The target is a FeoA family protein from Neglectibacter: MNQNFQLNDLRPGQTASVSSLSVEGTMRRRLQDMGLIEGTRVECIGVSPLGDPAAYLIRGAVVALRKKDAGGIGIEGSSISRSRETSPSFSRRKGDRPAAHTVPLGTVRD

The starting design is a 72-residue minibinder: SPKKIRRFKYLFRKLIKYIKNPKKYKISKEDLKDLAEFLLHLAEDLYKKDPSSPFLKIAIKILKKILKILDQ

Co-folded model of the target and the binder:
């Protein structure tokens, strides 16, 4: 039941909701200015090959954070999910099937 | 890897966009430095796997210059 997850636990392609901010000082101010608040969805885009820093997507902005700072950002473990962009988008999304149910065959899509 | 190169290019363009107009994106000097460092690490790793890439070679040079300026 213990869901003490931190942002640096997020793997590339995963998203989660922020549950807390324990970072201090100017880093806290920077993150809050970008809109990193409780409930904000964050995606891990990638981790440096050297292990630090890692890049995250926050409200449309890309930020690189070190483990020291990302470890001060709590995430809700139950909110961890895969990003929509990491699903098999290069293959066929389930919604990419023909629209036979909603649109008659031959309907122009704008 | 084509997917990794596309991701690198996307993030590199974001960095350049932030540098050109940091007030618009509320991006601090520290944010730029950390992102540039991440991109440099990624570019160097990709370059090891494709040492003939003129794009990665140039990108590494640009990223090192950016970091030098930001470290002043």
């Amino acid at each position: 039941m213990n869901q003490n997850f931190q942002l640096n636990d997020l793997r590339p392609g995963q998203t989660a909701s922020v549950s807390s901010l324990s970072v201090e000082g100017t880093m806290r101010r920077r993150l809050q200015d970008m809109g990193l608040i409780e409930g904000t969805r964050v995606e891990c885009i990638g981790v440096s090959p050297l292990g630090d820093p890692a890049a995250y997507l926050i409200r449309g902005a890309v930020v690189a954070l070190r483990k020291k700072d990302a470890g001060g950002i709590g995430i809700e473990g139950s909110s961890i999910s895969r990003s929509r962009e990491t699903s098999p988008s290069f293959s066929r999304r389930k919604g990419d099937r023909p629209a036979a149910h909603t649109v008659p065959l031959g309907t122009v899509r704008d | 890897s084509p997917k990794k190169i596309r991701r690198f290019k996307y993030l590199f363009r974001k960095l350049i966009k932030y540098i050109k107009n940091p007030k618009k994106y509320k991006i601090s000097k520290e944010d730029l430095k950390d992102l540039a460092e991440f991109l440099l690490h990624l570019a160097e790793d990709l370059y090891k796997k494709d040492p003939s890439s003129p794009f990665l070679k140039i990108a590494i040079k640009i990223l090192k210059k950016i970091l030098k300026i930001l470290d002043q």

The site centres on the target's strands, at Ile45 to Val47, Ala54, Ala55 and Ala61 to Ala64. Around them lie loop residues Ser48 to Leu50, Asp52, Pro53 and Arg66, and helical Arg30 and Asp33. All structures here, and all verdicts on whether a mutation helps or harms binding, are computed rather than measured.

## Round 1: Position 35

Problem: What happens to predicted affinity when Leu35→Tyr enters the binder's second helix?

Solution: It falls. Leucine rests against the target's Ala64, whereas tyrosine meets Val62, and binder Ser28 stops packing against target Arg30. The larger ring probably fits this spot poorly. The starting sequence remains the working design, the best so far and the basis for the next mutation.

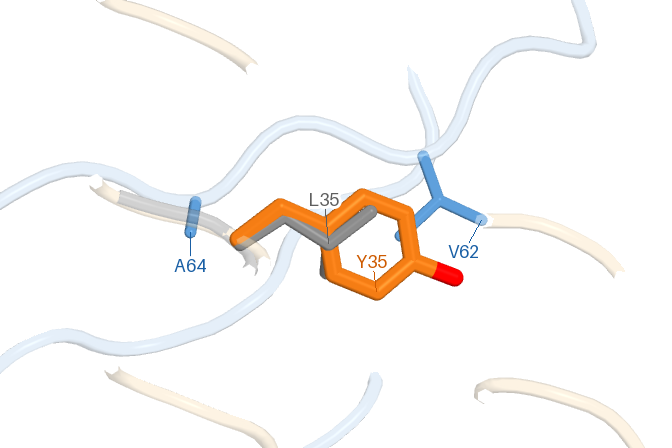
Leu35→Tyr near Val62 and Ala64, with the old binder overlaid on the new pose, the old side chain gray, the new orange and target residues blue. Each close-up shows one of several predicted models, with close polar atoms joined by dashes; the description keeps to bonds found in a majority of the models.

## Round 2: Position 45

Problem: Is Asp45→Tyr, in the second helix, predicted to bind better, worse or the same?

Solution: Much worse. Both residues touch the target's Pro49, and binder Leu42 now does too, but hydrogen bonds from binder Ser28 to target Arg30 and binder His41 to target Ser48 disappear. The added bulk may unsettle these polar contacts. Asp45 stays.

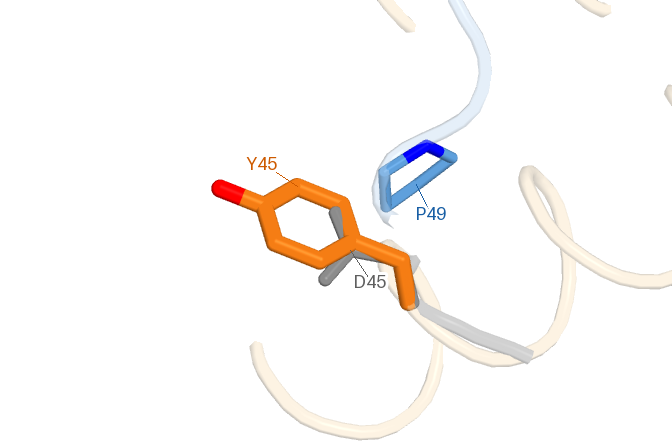
Asp45→Tyr near the target's Pro49.

## Round 3: Position 37

Problem: Does Glu37→Phe, in the second helix, weaken the modelled interaction?

Solution: Yes, greatly. Glutamate forms a salt bridge with the target's Arg66, which uncharged phenylalanine cannot do. The variant cannot be placed reliably on the target, so its contacts are unknown. Glu37 stays.

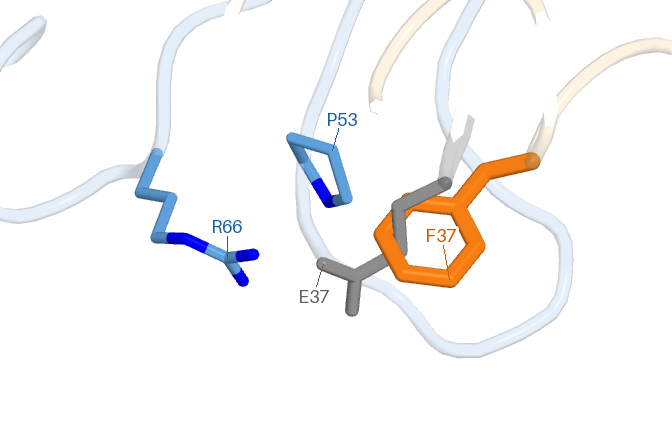
Phe37 of the Glu37→Phe variant, overlaid on the earlier pose near target Pro53 and Arg66.

## Round 4: Position 10

Problem: Does predicted binding survive Tyr10→Arg, in the first helix, intact?

Solution: Yes, and it improves. Neither residue touches the target consistently. Binder Lys14 trades a hydrogen bond to the backbone of target Gly60 for packing against Val62, while binder Arg7 stops packing against target Ile45. These shifts offer no clear explanation, but Arg10 joins the working design.

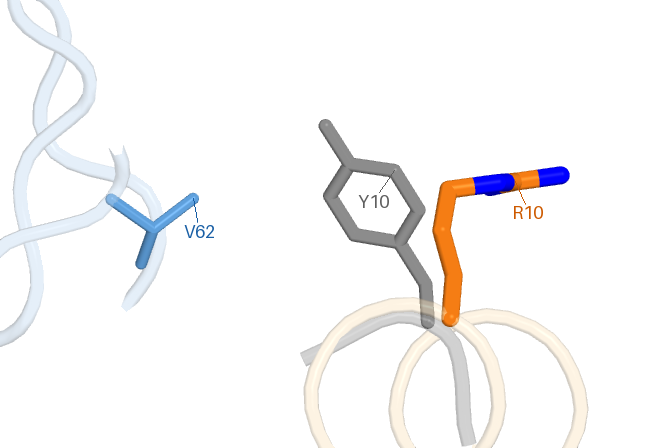
Tyr10→Arg with the target's Val62.

## Round 5: Position 18

Problem: Is the target expected to be bound less tightly after Tyr18→His, in the first helix?

Solution: No, about as tightly. Histidine preserves tyrosine's hydrogen bond to the backbone of target Val62 and also touches Ala61. The binder shifts, losing its salt bridges to target Arg66 while gaining contacts that include one between its Arg10 and target Glu43. Gains and losses may cancel. Tyr18 stays.

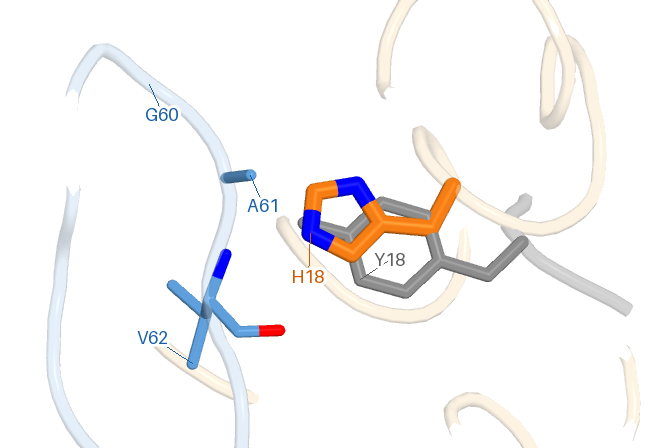
Tyr18→His near the target's Gly60, Ala61 and Val62.

## Round 6: Position 31

Problem: Does Asp31→Glu, in the second helix, cost any predicted binding?

Solution: Yes, a great deal. Both acids lie against the target's Arg30 and form a salt bridge with it, so the contacts do not explain the loss. Keeping the charge does not make a mutation safe. Asp31 stays.

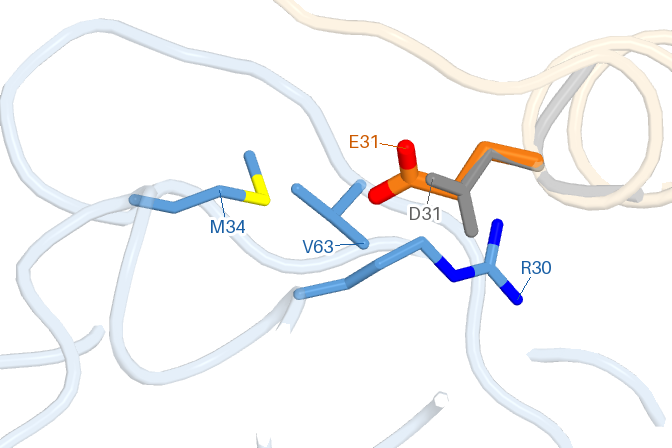
Asp31→Glu near the target's Arg30, Met34 and Val63.

## Round 7: Position 14

Problem: How does predicted affinity respond to Lys14→Ile in the first helix?

Solution: It rises. Both side chains lean on the target's Val62, but isoleucine brings no charge to this nonpolar surface, which plausibly makes it the better partner. Ile14 is carried forward.

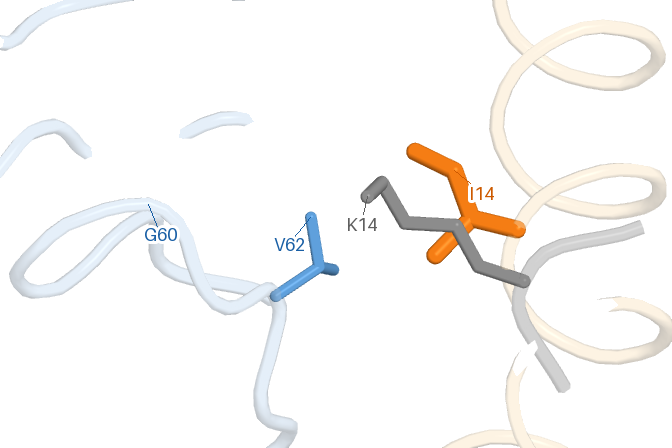
Lys14→Ile near the target's Gly60 and Val62.

## Round 8: Position 6

Problem: Is Arg6→Trp, in the first helix, computed to bind better, worse or the same?

Solution: About the same. Neither residue makes lasting contact with the target, which may be why such different chemistry matters so little. Arg6 stays.

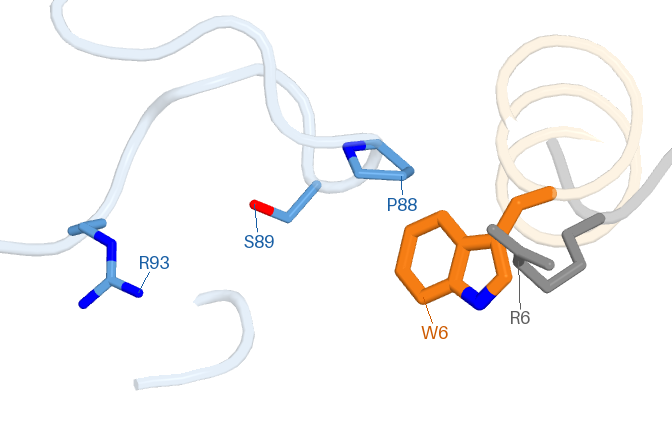
Arg6→Trp with the target's Pro88, Ser89 and Arg93.

## Round 9: Position 27

Problem: Does Ile27→Lys, in the loop between the binder's helices, weaken the predicted interaction?

Solution: No, it tightens. Isoleucine only grazes the target's Arg30, whereas lysine hydrogen-bonds to the backbone of Val62. Binder Tyr18 now also packs against Val62, and binder His41 bonds to the backbone of target Asp52. A longer, more flexible side chain may settle better beside the strand. Lys27 enters the working design.

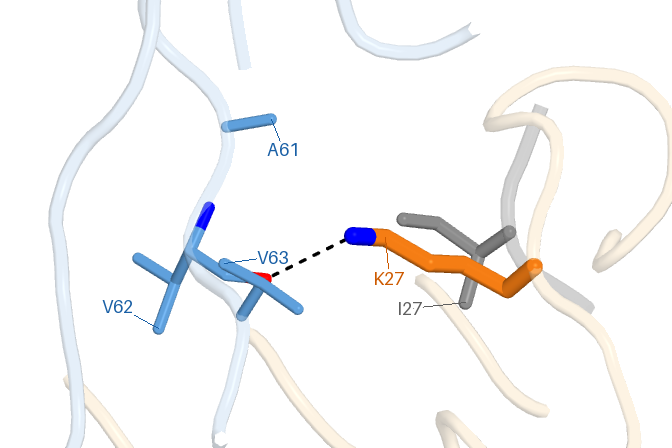
Ile27→Lys near the target's Ala61, Val62 and Val63.

## Round 10: Position 37

Problem: Does modelled binding come through Glu37→Arg intact?

Solution: No, it weakens. Glutamate rests on the target's Pro53 and pairs with Arg66; arginine instead puts a positive charge beside that positive residue. Together with the phenylalanine result, this suggests the position needs an acid. Glu37 stays.

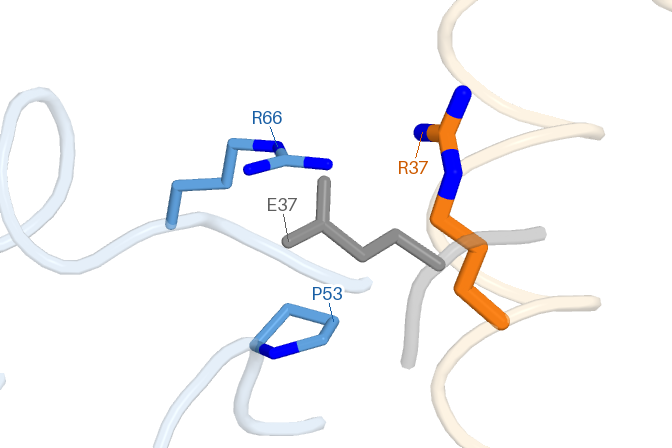
Glu37→Arg near the target's Pro53 and Arg66.

## Round 11: Position 30

Problem: Is the target predicted to be held less tightly after Glu30→Asp, in the second helix?

Solution: No, about equally tightly. Glutamate packs against the target's Arg30 and forms a salt bridge with it, while the shorter aspartate makes no persistent contact. This bridge appears dispensable, perhaps because it is exposed to water. Glu30 stays.

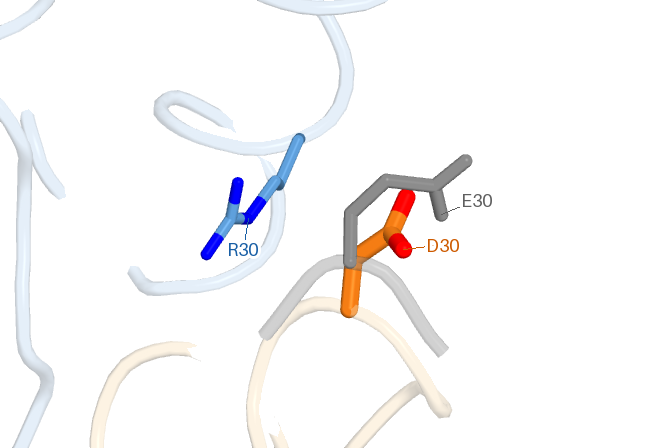
Glu30→Asp near the target's Arg30.

## Round 12: Position 27

Problem: Does Lys27→Pro carry a predicted cost in binding?

Solution: Yes, a large one. Proline cannot reproduce lysine's hydrogen bond to the backbone of target Val62, and its rigid ring may distort the binder's loop. The cause is uncertain, since no trustworthy bound arrangement emerges. Lys27 stays.

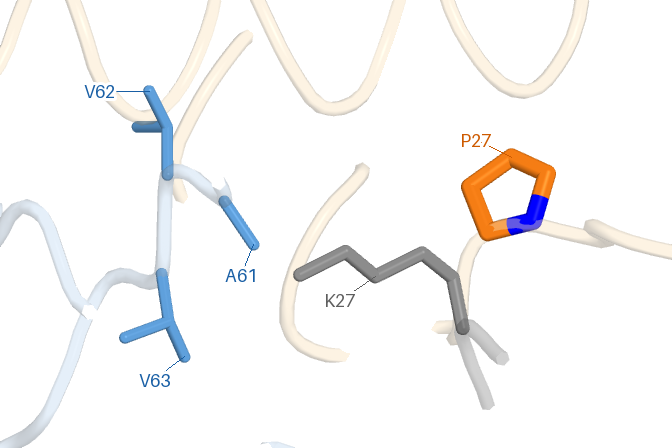
Pro27 of the Lys27→Pro variant, overlaid on the earlier pose near target Ala61, Val62 and Val63.

## Round 13: Position 18

Problem: What does Tyr18→Glu do to computed affinity?

Solution: It lowers it. Tyrosine both packs against the target's Val62 and hydrogen-bonds to its backbone; glutamate keeps neither contact, and the binder moves. Unlike tyrosine or histidine, it has no ring and normally no side-chain hydrogen to donate, which may explain the difference. Tyr18 stays.

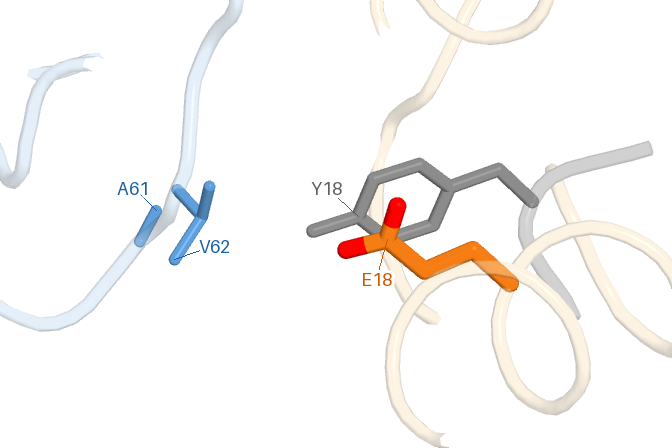
Tyr18→Glu near the target's Ala61 and Val62.

## Round 14: Position 38

Problem: Is Phe38→Trp, in the second helix, expected to bind better, worse or the same?

Solution: About the same. Phenylalanine covers the target's Gly46, Val47, Ser48, Pro53, Ala54 and Ala55. Tryptophan exchanges Val47 for Ile45 and hydrogen-bonds to the Gly46 backbone, while binder Leu11 loses touch with target Val62. The patch seems to accept a larger ring without rewarding it. Phe38 stays.

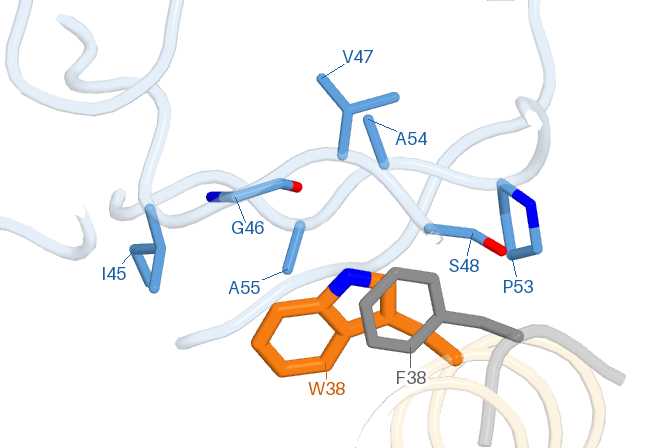
Phe38→Trp near the target's Ile45 to Ser48 and Pro53 to Ala55.

## Round 15: Position 17

Problem: Does Lys17→Arg, in the first helix, loosen the modelled interaction?

Solution: No, it is essentially unaffected. The binder repositions, but the charge is preserved and neither side chain engages the target steadily. Lys17 stays.

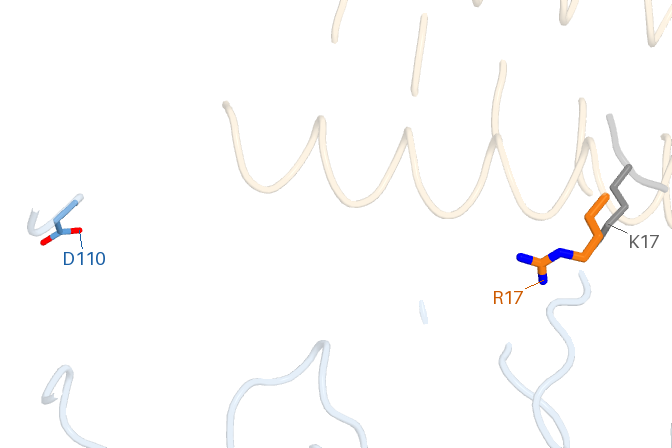
Lys17→Arg with the target's Asp110.

## Round 16: Position 11

Problem: Does predicted binding withstand Leu11→Val in the first helix?

Solution: No, it weakens. Leucine spans the target's Ile45 and Val62, whereas valine merely brushes them, and the binder shifts. Valine is equally nonpolar in character but probably too short to fill the space. Leu11 stays.

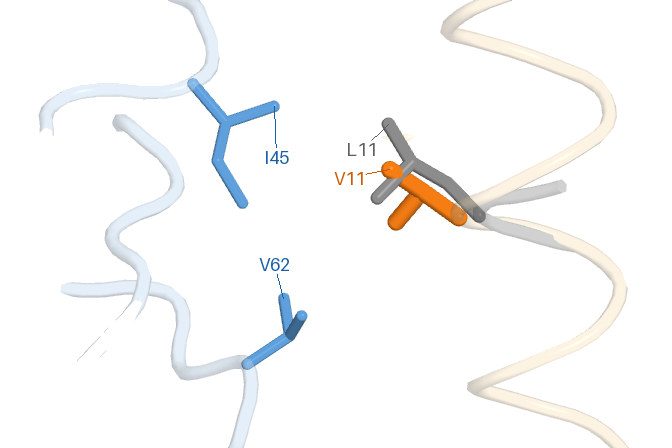
Leu11→Val near the target's Ile45 and Val62.

## Round 17: Position 27

Problem: Is the target expected to be bound less tightly after Lys27→Met?

Solution: No, about as tightly. Methionine gives up the hydrogen bond to target Val62 and only skims Ala61, Val62 and Val63, so that bond alone is unlikely to explain lysine's advantage. Lysine and methionine are both long and unbranched, unlike isoleucine and proline, suggesting that shape and flexibility matter more. Lys27 stays.

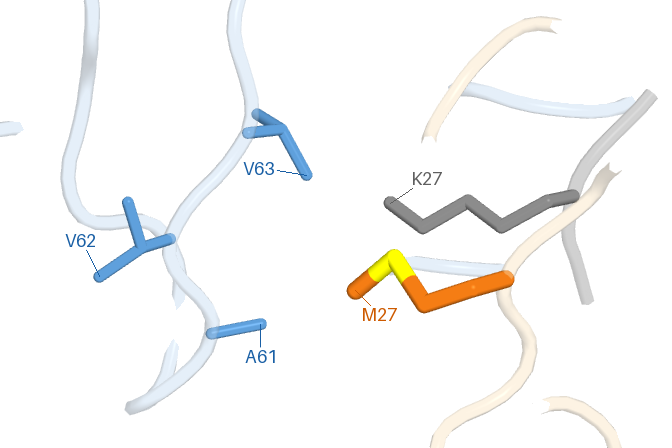
Lys27→Met near the target's Ala61, Val62 and Val63.

## Round 18: Position 38

Problem: Does Phe38→Met cost anything in predicted binding?

Solution: No, it roughly holds. Methionine covers the same target residues as phenylalanine. The binder shifts, trading contacts with target Val62, Ala64 and the Ile45 backbone for packing on Pro12 and Ile45 and a salt bridge to Glu43. A large hydrophobic side chain apparently suffices, aromatic or not. Phe38 stays.

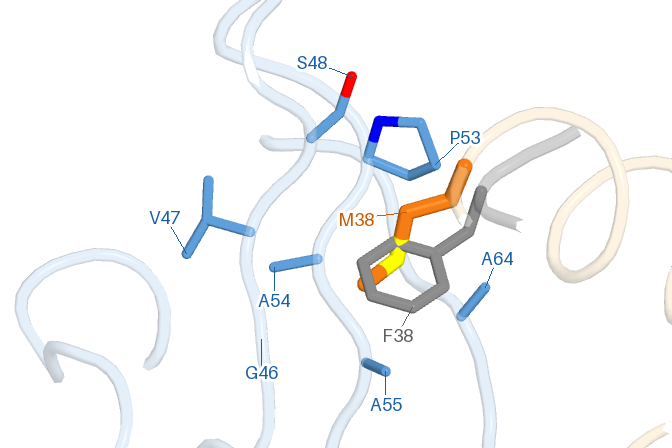
Phe38→Met near the target's Gly46 to Ser48, Pro53 to Ala55 and Ala64.

## Round 19: Position 18

Problem: What happens to predicted affinity with Tyr18→Val?

Solution: It falls sharply. Valine loses both the packing and the backbone hydrogen bond at target Val62. As the binder moves, its Leu11 leaves target Ile45, and its Ile14 and Leu35 leave Val62. A ring that can donate a hydrogen bond seems to anchor this whole cluster. Tyr18 stays.

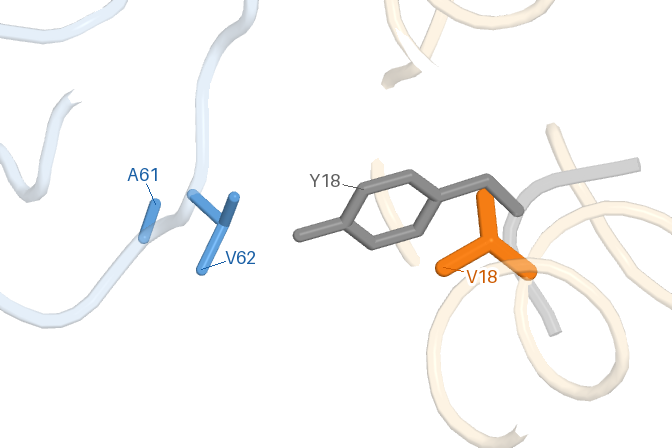
Tyr18→Val near the target's Ala61 and Val62.

## What the target favors

The best design carries Tyr10→Arg, Lys14→Ile and Ile27→Lys. Its interface is modelled with confidence, and it is predicted to bind far better than the start.

Its sequence is: SPKKIRRFKRLFRILIKYIKNPKKYKKSKEDLKDLAEFLLHLAEDLYKKDPSSPFLKIAIKILKKILKILDQ

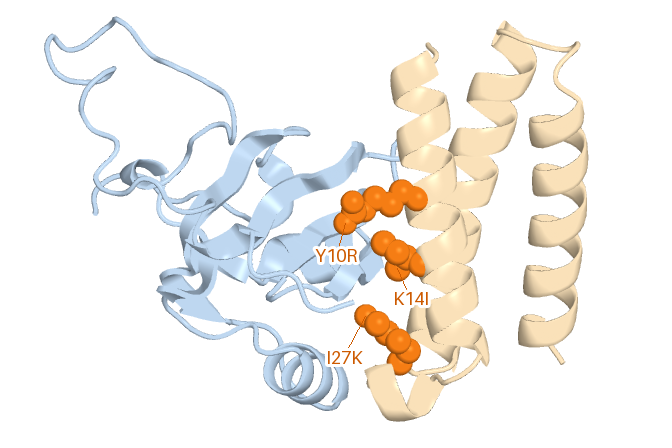
The final complex, with the target pale blue, the binder pale orange and side chains that differ from the start as orange spheres.

The predictions favor hydrophobic packing around the target's Ile45, Val62 and Ala64, supplied by binder Leu11, Ile14 and Leu35. Binder position 18 does best with a ring that hydrogen-bonds to the Val62 backbone, either tyrosine or histidine, and position 27 with a long, flexible chain such as lysine or methionine. Position 38 covers the target's Gly46 to Ser48 and Pro53 to Ala55 about equally well with phenylalanine, tryptophan or methionine.

Around this core, the predictions favor binder Glu37 opposite target Arg66 and Asp45 beside target Pro49. Binder Asp31 and Arg10 are also preferred, for reasons the contacts leave unclear. Binder Arg7, Asp34 and His41 add polar contacts but are untested, while positions 6, 17 and 30 tolerate the mutations tried.

The predictions argue against tyrosine at binder positions 35 or 45, valine at 11 or 18, glutamate at 18 or 31, proline at 27, and a positive or hydrophobic replacement for the acid at 37.